# Reshaping a nanobody against a DUF2283 protein

The target is a DUF2283 domain-containing protein from Paenibacillus, and the sequence here may be one domain of it.

Target: MIKYTYDRRILSIQETAAGRDVEFQIEFHEDNGLEAGLLDIQRQFDNNEVITDVMFYSYPHRKHLVVVRQDFYIDFVLALMKQRLLLSVQWE

Starting nanobody: QVQLVESGGGLVQAGGTLKLSCAASGSDPIMLSAAWYRQAPGKQRELVASININGETDYADSVKGRFTISKDNAENTLYLRMNSLKPEDTAVYYCKALVITPDDFDDYWGQGTQVTVSS

Predicted complex (target, then binder):
Amino acid sequence: MIKYTYDRRILSIQETAAGRDVEFQIEFHEDNGLEAGLLDIQRQFDNNEVITDVMFYSYPHRKHLVVVRQDFYIDFVLALMKQRLLLSVQWE
Amino acid sequence: QVQLVESGGGLVQAGGTLKLSCAASGSDPIMLSAAWYRQAPGKQRELVASININGETDYADSVKGRFTISKDNAENTLYLRMNSLKPEDTAVYYCKALVITPDDFDDYWGQGTQVTVSS
């Protein structure tokens, strides 16, 4: 099992299991430039064959919904880490 | 705002059938993924069935083969068809859905509908 940490003053991340999907609700609490990292992640997934397996929805007030198939869960978490949106990722 | 309203519960004899509905209302709501949960007296709420954005379904082992979840995207309505009902299915049934509107998204819960299965 993978666990990760992030700075809760900067962003909130909530996971909800939905069958073979994980629904990430991500909110950035300030306009601190970190949303650009999530856009870069979206471009990475849009530029390959997984576009329907990782779906991005962006909303006002820096809210984002990302629906990720289980097969791409680790890929998405590591993408968050690569963009420095997470502080750590570890096996449990 | 967005509301989920369950209907179709009631009293039924063992072996009977019920069809639950959960309708979304509000400003242009779209259900992306949805599920039915149930809670019997003195027990924790448990997942009964789910349907994801791609229409893939999953079921608790205790209802597999007897219950069918479906979603009507045109009517923004979630259904649970319950066949071969048992007294153990007696519970308050709740719908839960991830709903998007033009301006926001969130998870919503209905108020619940009682299903009572008598022997």
């Amino acid at each position: 099992m993978i666990k990760y940490t992030y700075d809760r003053r900067i962003l909130s991340i909530q996971e909800t299991a939905a069958g073979r999907d994980v629904e990430f609700q991500i909110e950035f609490h300030e306009d601190n430039g970190l949303e650009a990292g999530l856009l870069d992640i979206q471009r990475q997934f849009d530029n390959n064959e997984v576009i329907t397996d990782v779906m991005f929805y962006s909303y006002p007030h820096r809210k984002h919904l990302v629906v990720v198939r289980q097969d791409f869960y680790i890929d998405f978490v590591l993408a968050l880490m690569k963009q420095r949106l997470l502080l750590s990722v570890q096996w449990e | 705002q967005v509301q989920l309203v369950e209907s179709g519960g009631g009293l039924v004899q063992a072996g009977g059938t019920l069809k639950l509905s959960c309708a979304a209302s509000g400003s242009d709501p779209i259900m992306l993924s949805a599920a039915w949960y149930r809670q019997a007296p003195g027990k924790q709420r448990e997942l009964v069935a789910s349907i994801n954005i791609n229409g893939e379904t999953d079921y608790a082992d205790s209802v597999k083969g007897r219950f069918t979840i479906s979603k009507d995207n045109a009517e923004n309505t979630l259904y649970l068809r319950m066949n071969s009902l048992k007294p153990e299915d007696t519970a308050v049934y709740y719908c839960k859905a991830l709903v998007i509107t033009p301006d926001d998204f969130d998870d919503y819960w209905g108020q619940g509908t009682q299903v009572t299965v008598s022997s």

Numbering runs sequentially along each chain, without an antibody scheme. The nanobody sits mostly against the target's strands. In CDR1, S33 hydrogen-bonds to target E23. In CDR2, I53 rests on target M55, and E56 forms salt bridges with target R20 and R69. CDR3 sets L98, I100 and F105 against a patch including target Y59 and L65, while its D104 pairs with target K63.

All structures and outcomes are computed: a prediction, not an assay, decides each verdict. Each mutant is compared with the parent sequence, the best design up to that point. Substitutions are always in the nanobody.

## S to G at position 50, L to Y at position 98

Engineered into the parent sequence, these substitutions are predicted to loosen binding greatly. S50 has no steady target contact, whereas L98 lies against target E23 and L65. The mutant cannot be placed reliably, so its contacts are unknown. Tyrosine may be too bulky, or glycine may unsettle CDR2. Neither is kept.

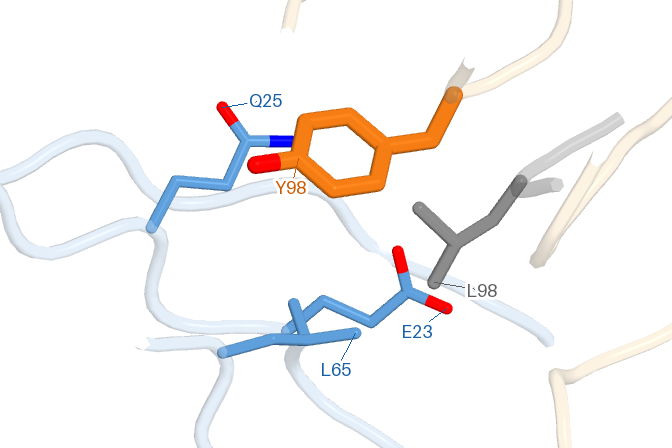
L to Y at position 98 near target E23, Q25 and L65, with the old side chain gray, the new one orange and target residues blue. Here and below, any dashes link polar atoms that lie close in one sampled model; the text goes by what most predictions agree on, which may be fewer bonds.

## L to N at position 98, F to L at position 105

Modelling this pair suggests much poorer binding, and it is dropped. The F105 ring touches target Q25, Y59, K63, H64 and L65, and its backbone hydrogen-bonds to K63. Leucine offers less surface there, while asparagine makes position 98 polar. With no dependable model of the complex, either could be responsible.

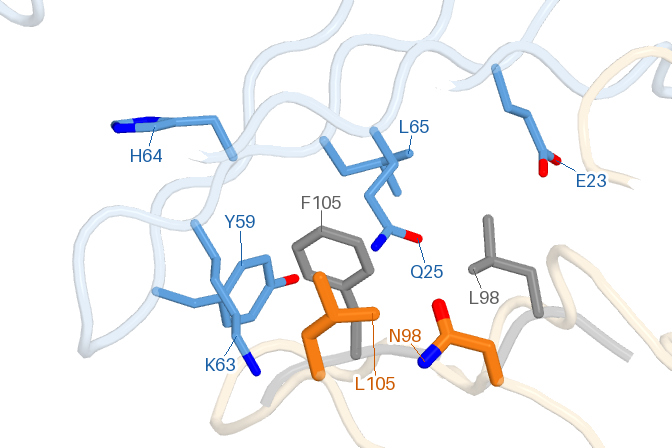
L to N at position 98 and F to L at position 105, with target E23, Q25, Y59, K63, H64 and L65.

## F to N at position 105, D to Q at position 107

This mutant is expected to fall far short of the parent sequence. D107 hydrogen-bonds to target Q25 but sits near the like charge of target E23. Glutamine would remove that repulsion, but the mutant also gives up the F105 ring. Its position on the target is uncertain and the effects cannot be separated. Both are discarded.

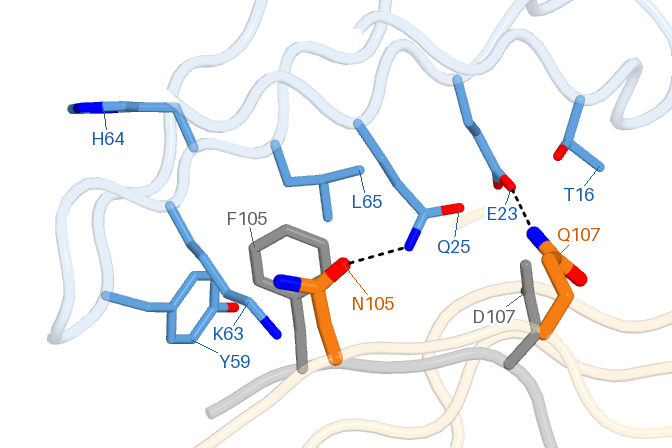
F to N at position 105 and D to Q at position 107, with target residues including E23, Q25, Y59 and L65.

## E to Y at position 56

Incorporating tyrosine is predicted to reduce affinity, so glutamate stays. No reliable bound arrangement emerges, but a neutral ring cannot reproduce the salt bridges to target R20 and R69, which plausibly explains the loss.

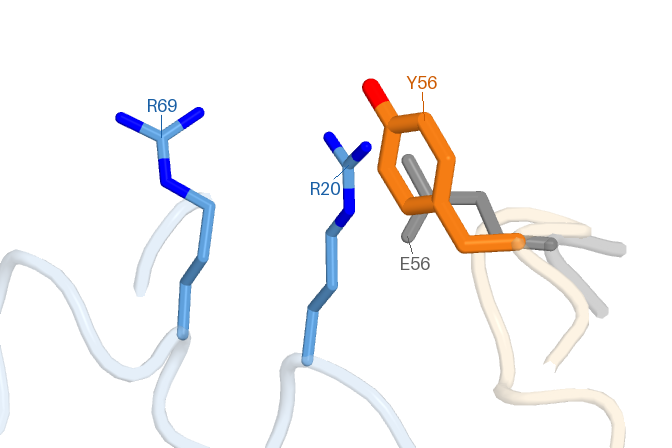
E to Y at position 56, with target R20 and R69.

## N to R at position 54, V to I at position 99

Taken together, these substitutions appear to favor binding strongly in the model. N54 only grazes target R69. Arginine reaches further, forming a salt bridge with target D21 and a hydrogen bond to the backbone of target T52. It also lies against D21 and R69, despite sharing the latter's charge.

Position 99 has no steady target contact before or after. The new contacts point toward arginine, but the substitutions are not tested separately, and both enter the parent sequence.

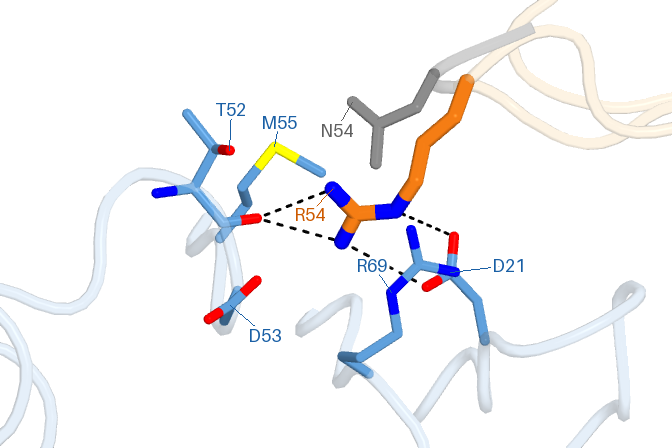
N to R at position 54, with target D21, T52, D53, M55 and R69.

## I to M at position 53

Built into the new parent sequence, methionine tightens predicted binding. Isoleucine touches target M55, and the longer, more flexible methionine reaches target V67 as well, probably covering this hydrophobic patch better. The nanobody's E56 also gains a hydrogen bond to the backbone of target R20. M53 is carried forward.

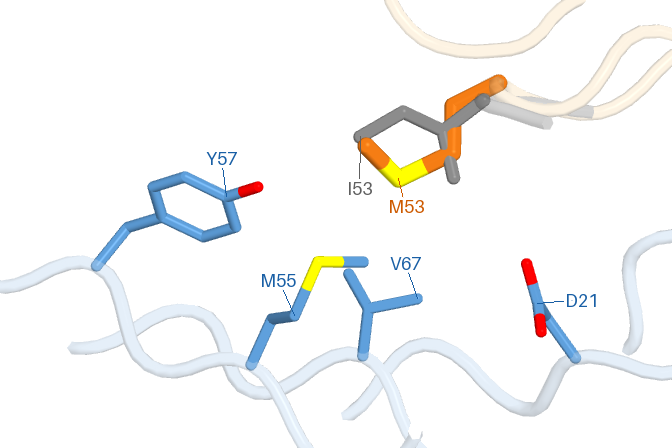
I to M at position 53, with target D21, M55, Y57 and V67.

## E to N at position 56

The computation suggests much poorer binding with asparagine, which is not kept. Shorter and uncharged, it merely brushes target R20, losing the hydrogen bond to that residue's backbone and the salt bridge to target R69. The nanobody's R54 also stops resting against R69. Both neutral replacements fare worse than glutamate, suggesting that its charge matters.

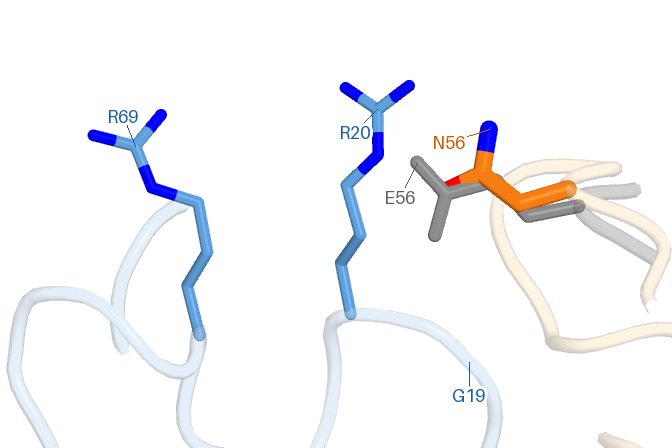
E to N at position 56, with target G19, R20 and R69.

## D to G at position 58, L to V at position 98

The nanobody with this pair is predicted to underperform the parent sequence by a wide margin. Glycine loses D58's faint contact with target G19. Valine, a carbon shorter than leucine, loses target L65 and only skims target E23 and Q25. That looks like the larger loss, though glycine could also affect the fold. Both are set aside.

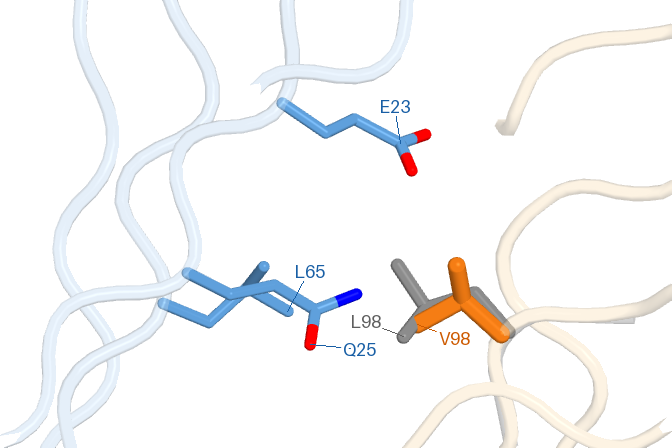
L to V at position 98, with target E23, Q25 and L65.

## D to G at position 107

Glycine here is expected to reduce affinity, and aspartate stays. In the current parent sequence, D107 hydrogen-bonds to target Q14 and Q25. Without a side chain, only a faint touch on Q25 remains. The nanobody also loses E56's bond to the target R20 backbone and D104's close packing with target K63, so the cost may extend beyond the local bonds.

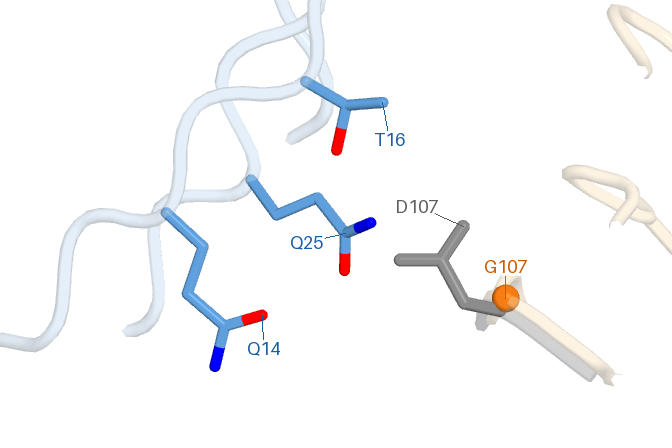
D to G at position 107, with target Q14, T16 and Q25.

## L to I at position 98

Taken on its own, isoleucine appears to disfavor binding strongly in the model and is dropped. It retains target E23 but loses target L65. The two side chains are the same size, so shape is the likely cause: isoleucine branches next to the backbone, while leucine carries its bulk further out.

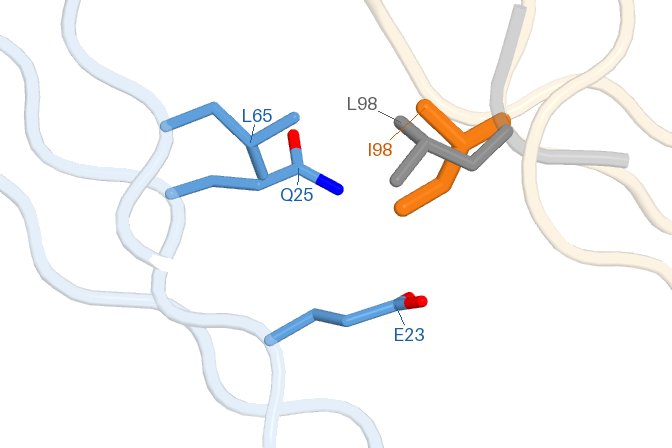
L to I at position 98, with target E23, Q25 and L65.

## P to W at position 102

Engineered into the parent sequence, tryptophan leaves predicted binding about the same. Like proline, it makes only glancing contact with target Y59, so the large ring seems to add little. The nanobody's D103 gains contact with target P60, while D104 loses its packing with target K63. Proline stays.

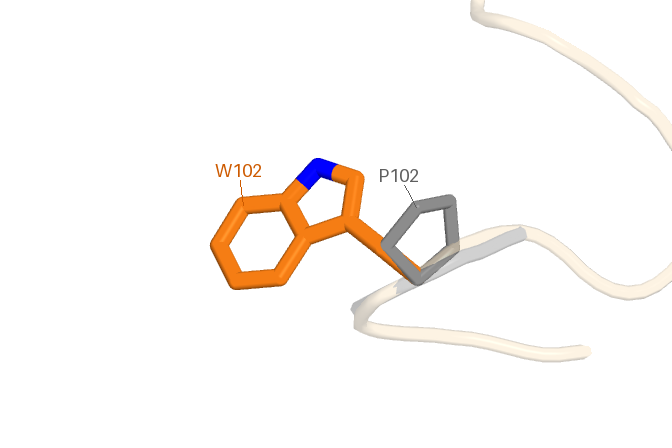
P to W at position 102, with no target residue close enough to be drawn.

## R to F at position 54

Modelling phenylalanine suggests far poorer binding, so arginine remains. The ring still lies against target D21 but cannot form the salt bridge or the hydrogen bond to the target T52 backbone, and contact with target R69 disappears. Bulk alone does not seem to replace arginine's charge and hydrogen bonding.

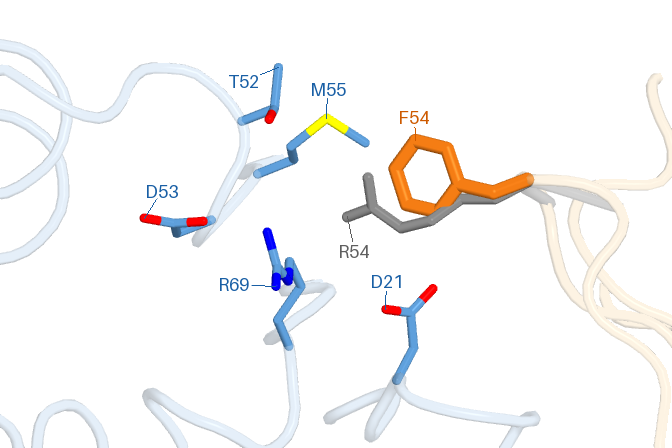
R to F at position 54, with target D21, T52, D53, M55 and R69.

## L to F at position 32

The nanobody with phenylalanine here is predicted to outbind the parent sequence. L32 scarcely reaches target L65, whereas the ring settles against target E23, Y57, L65 and V67. It probably fills vacant space over a largely hydrophobic surface. The nanobody's L98 gives up its E23 contact but keeps L65. F32 joins the parent sequence.

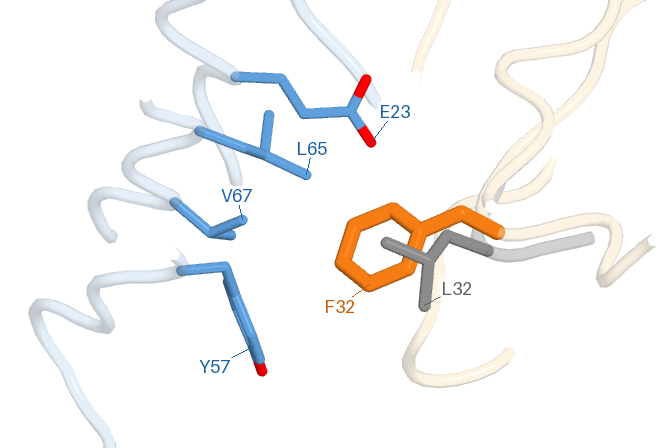
L to F at position 32, with target E23, Y57, L65 and V67.

## N to D at position 52

Incorporating aspartate is predicted to reduce affinity sharply, and it is not kept. N52 hydrogen-bonds to target D21 and the backbone of target A18. Aspartate touches target A18 and G19 but loses both bonds, probably because it lacks the amide donor, and it puts a negative charge beside D21. The nanobody's R54 also loses its packing against D21, and E56 its bond to the target R20 backbone.

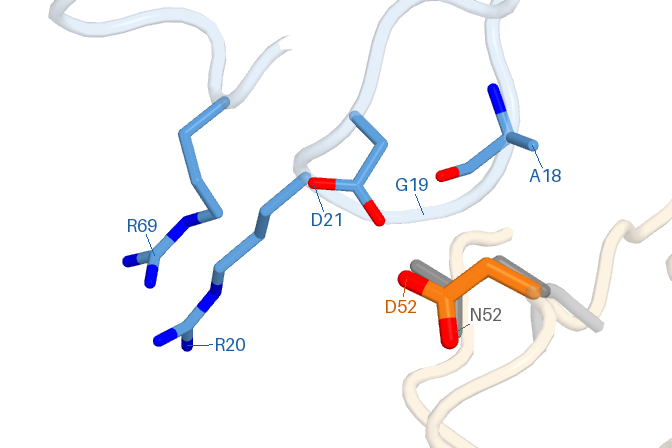
N to D at position 52, with target A18, G19, R20, D21 and R69.

## L to M at position 98

By itself, methionine appears to disfavor binding in the model, so leucine stays. It keeps target L65 and adds target Q25, but the nanobody's I100 loses target Y59. The longer side chain may nudge CDR3 out of place.

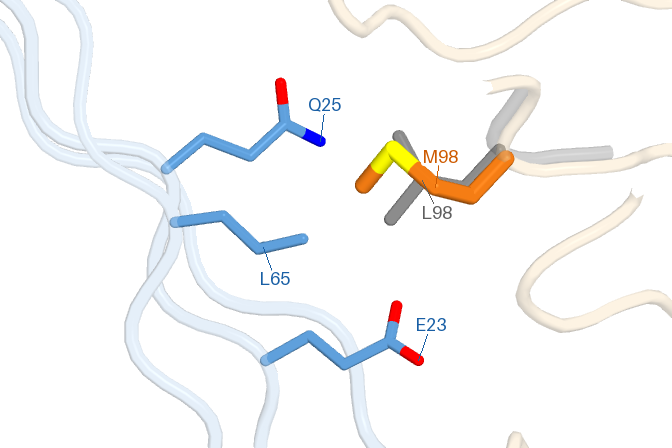
L to M at position 98, with target E23, Q25 and L65.

## L to F at position 98

Placed in the parent sequence, phenylalanine is predicted to loosen binding greatly and is discarded. It too touches target Q25 and L65, while the nanobody's N52 loses its hydrogen bond to target D21. These contacts do not fully explain so large a drop. With the other variants here, they suggest a space that suits leucine's particular shape.

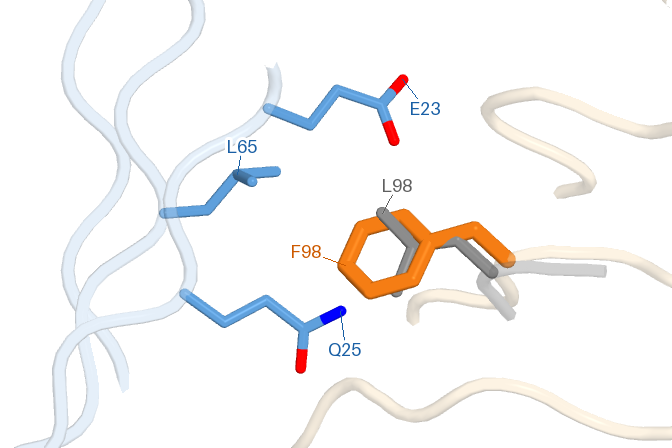
L to F at position 98, with target E23, Q25 and L65.

## The resulting design

The best design carries L to F at position 32, I to M at position 53, N to R at position 54 and V to I at position 99. Its predicted binding is far better than the start's, and its interface is modelled with confidence.

Final nanobody: QVQLVESGGGLVQAGGTLKLSCAASGSDPIMFSAAWYRQAPGKQRELVASINMRGETDYADSVKGRFTISKDNAENTLYLRMNSLKPEDTAVYYCKALIITPDDFDDYWGQGTQVTVSS

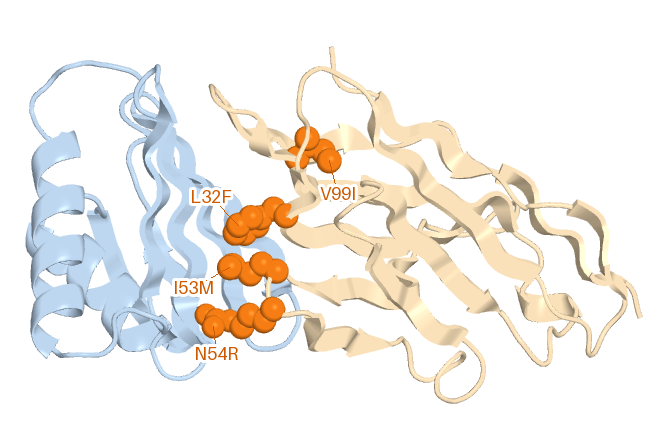
The whole final complex, with the target pale blue, the nanobody pale orange and the side chains that differ from the start as orange spheres.

## What this target wants

The predictions favor hydrophobic side chains fitted to the target's strands: an aromatic ring at nanobody position 32 over Y57, L65 and V67, methionine at 53 across M55 and V67, and leucine at 98 against L65. The nanobody's I100 and F105 extend this cover to target Y59, although F105 is only ever changed alongside another residue and I100 is untested.

Around that patch, they favor matched polar partners. Target D21 suits a neutral hydrogen-bond donor at nanobody position 52 and arginine at 54, while target R20 and R69 suit glutamate at 56. Aspartate at 107 bonds to target Q14 and Q25. The nanobody's S33 and D104, both untested, keep their links to target E23 and K63, respectively.

The predictions argue against a negative charge at nanobody position 52, neutral replacements at 54 or 56, glycine at 107, and even conservative changes at 98. Extra bulk seems to help where there is open target surface to cover, as at position 32, and brings no clear gain at 102.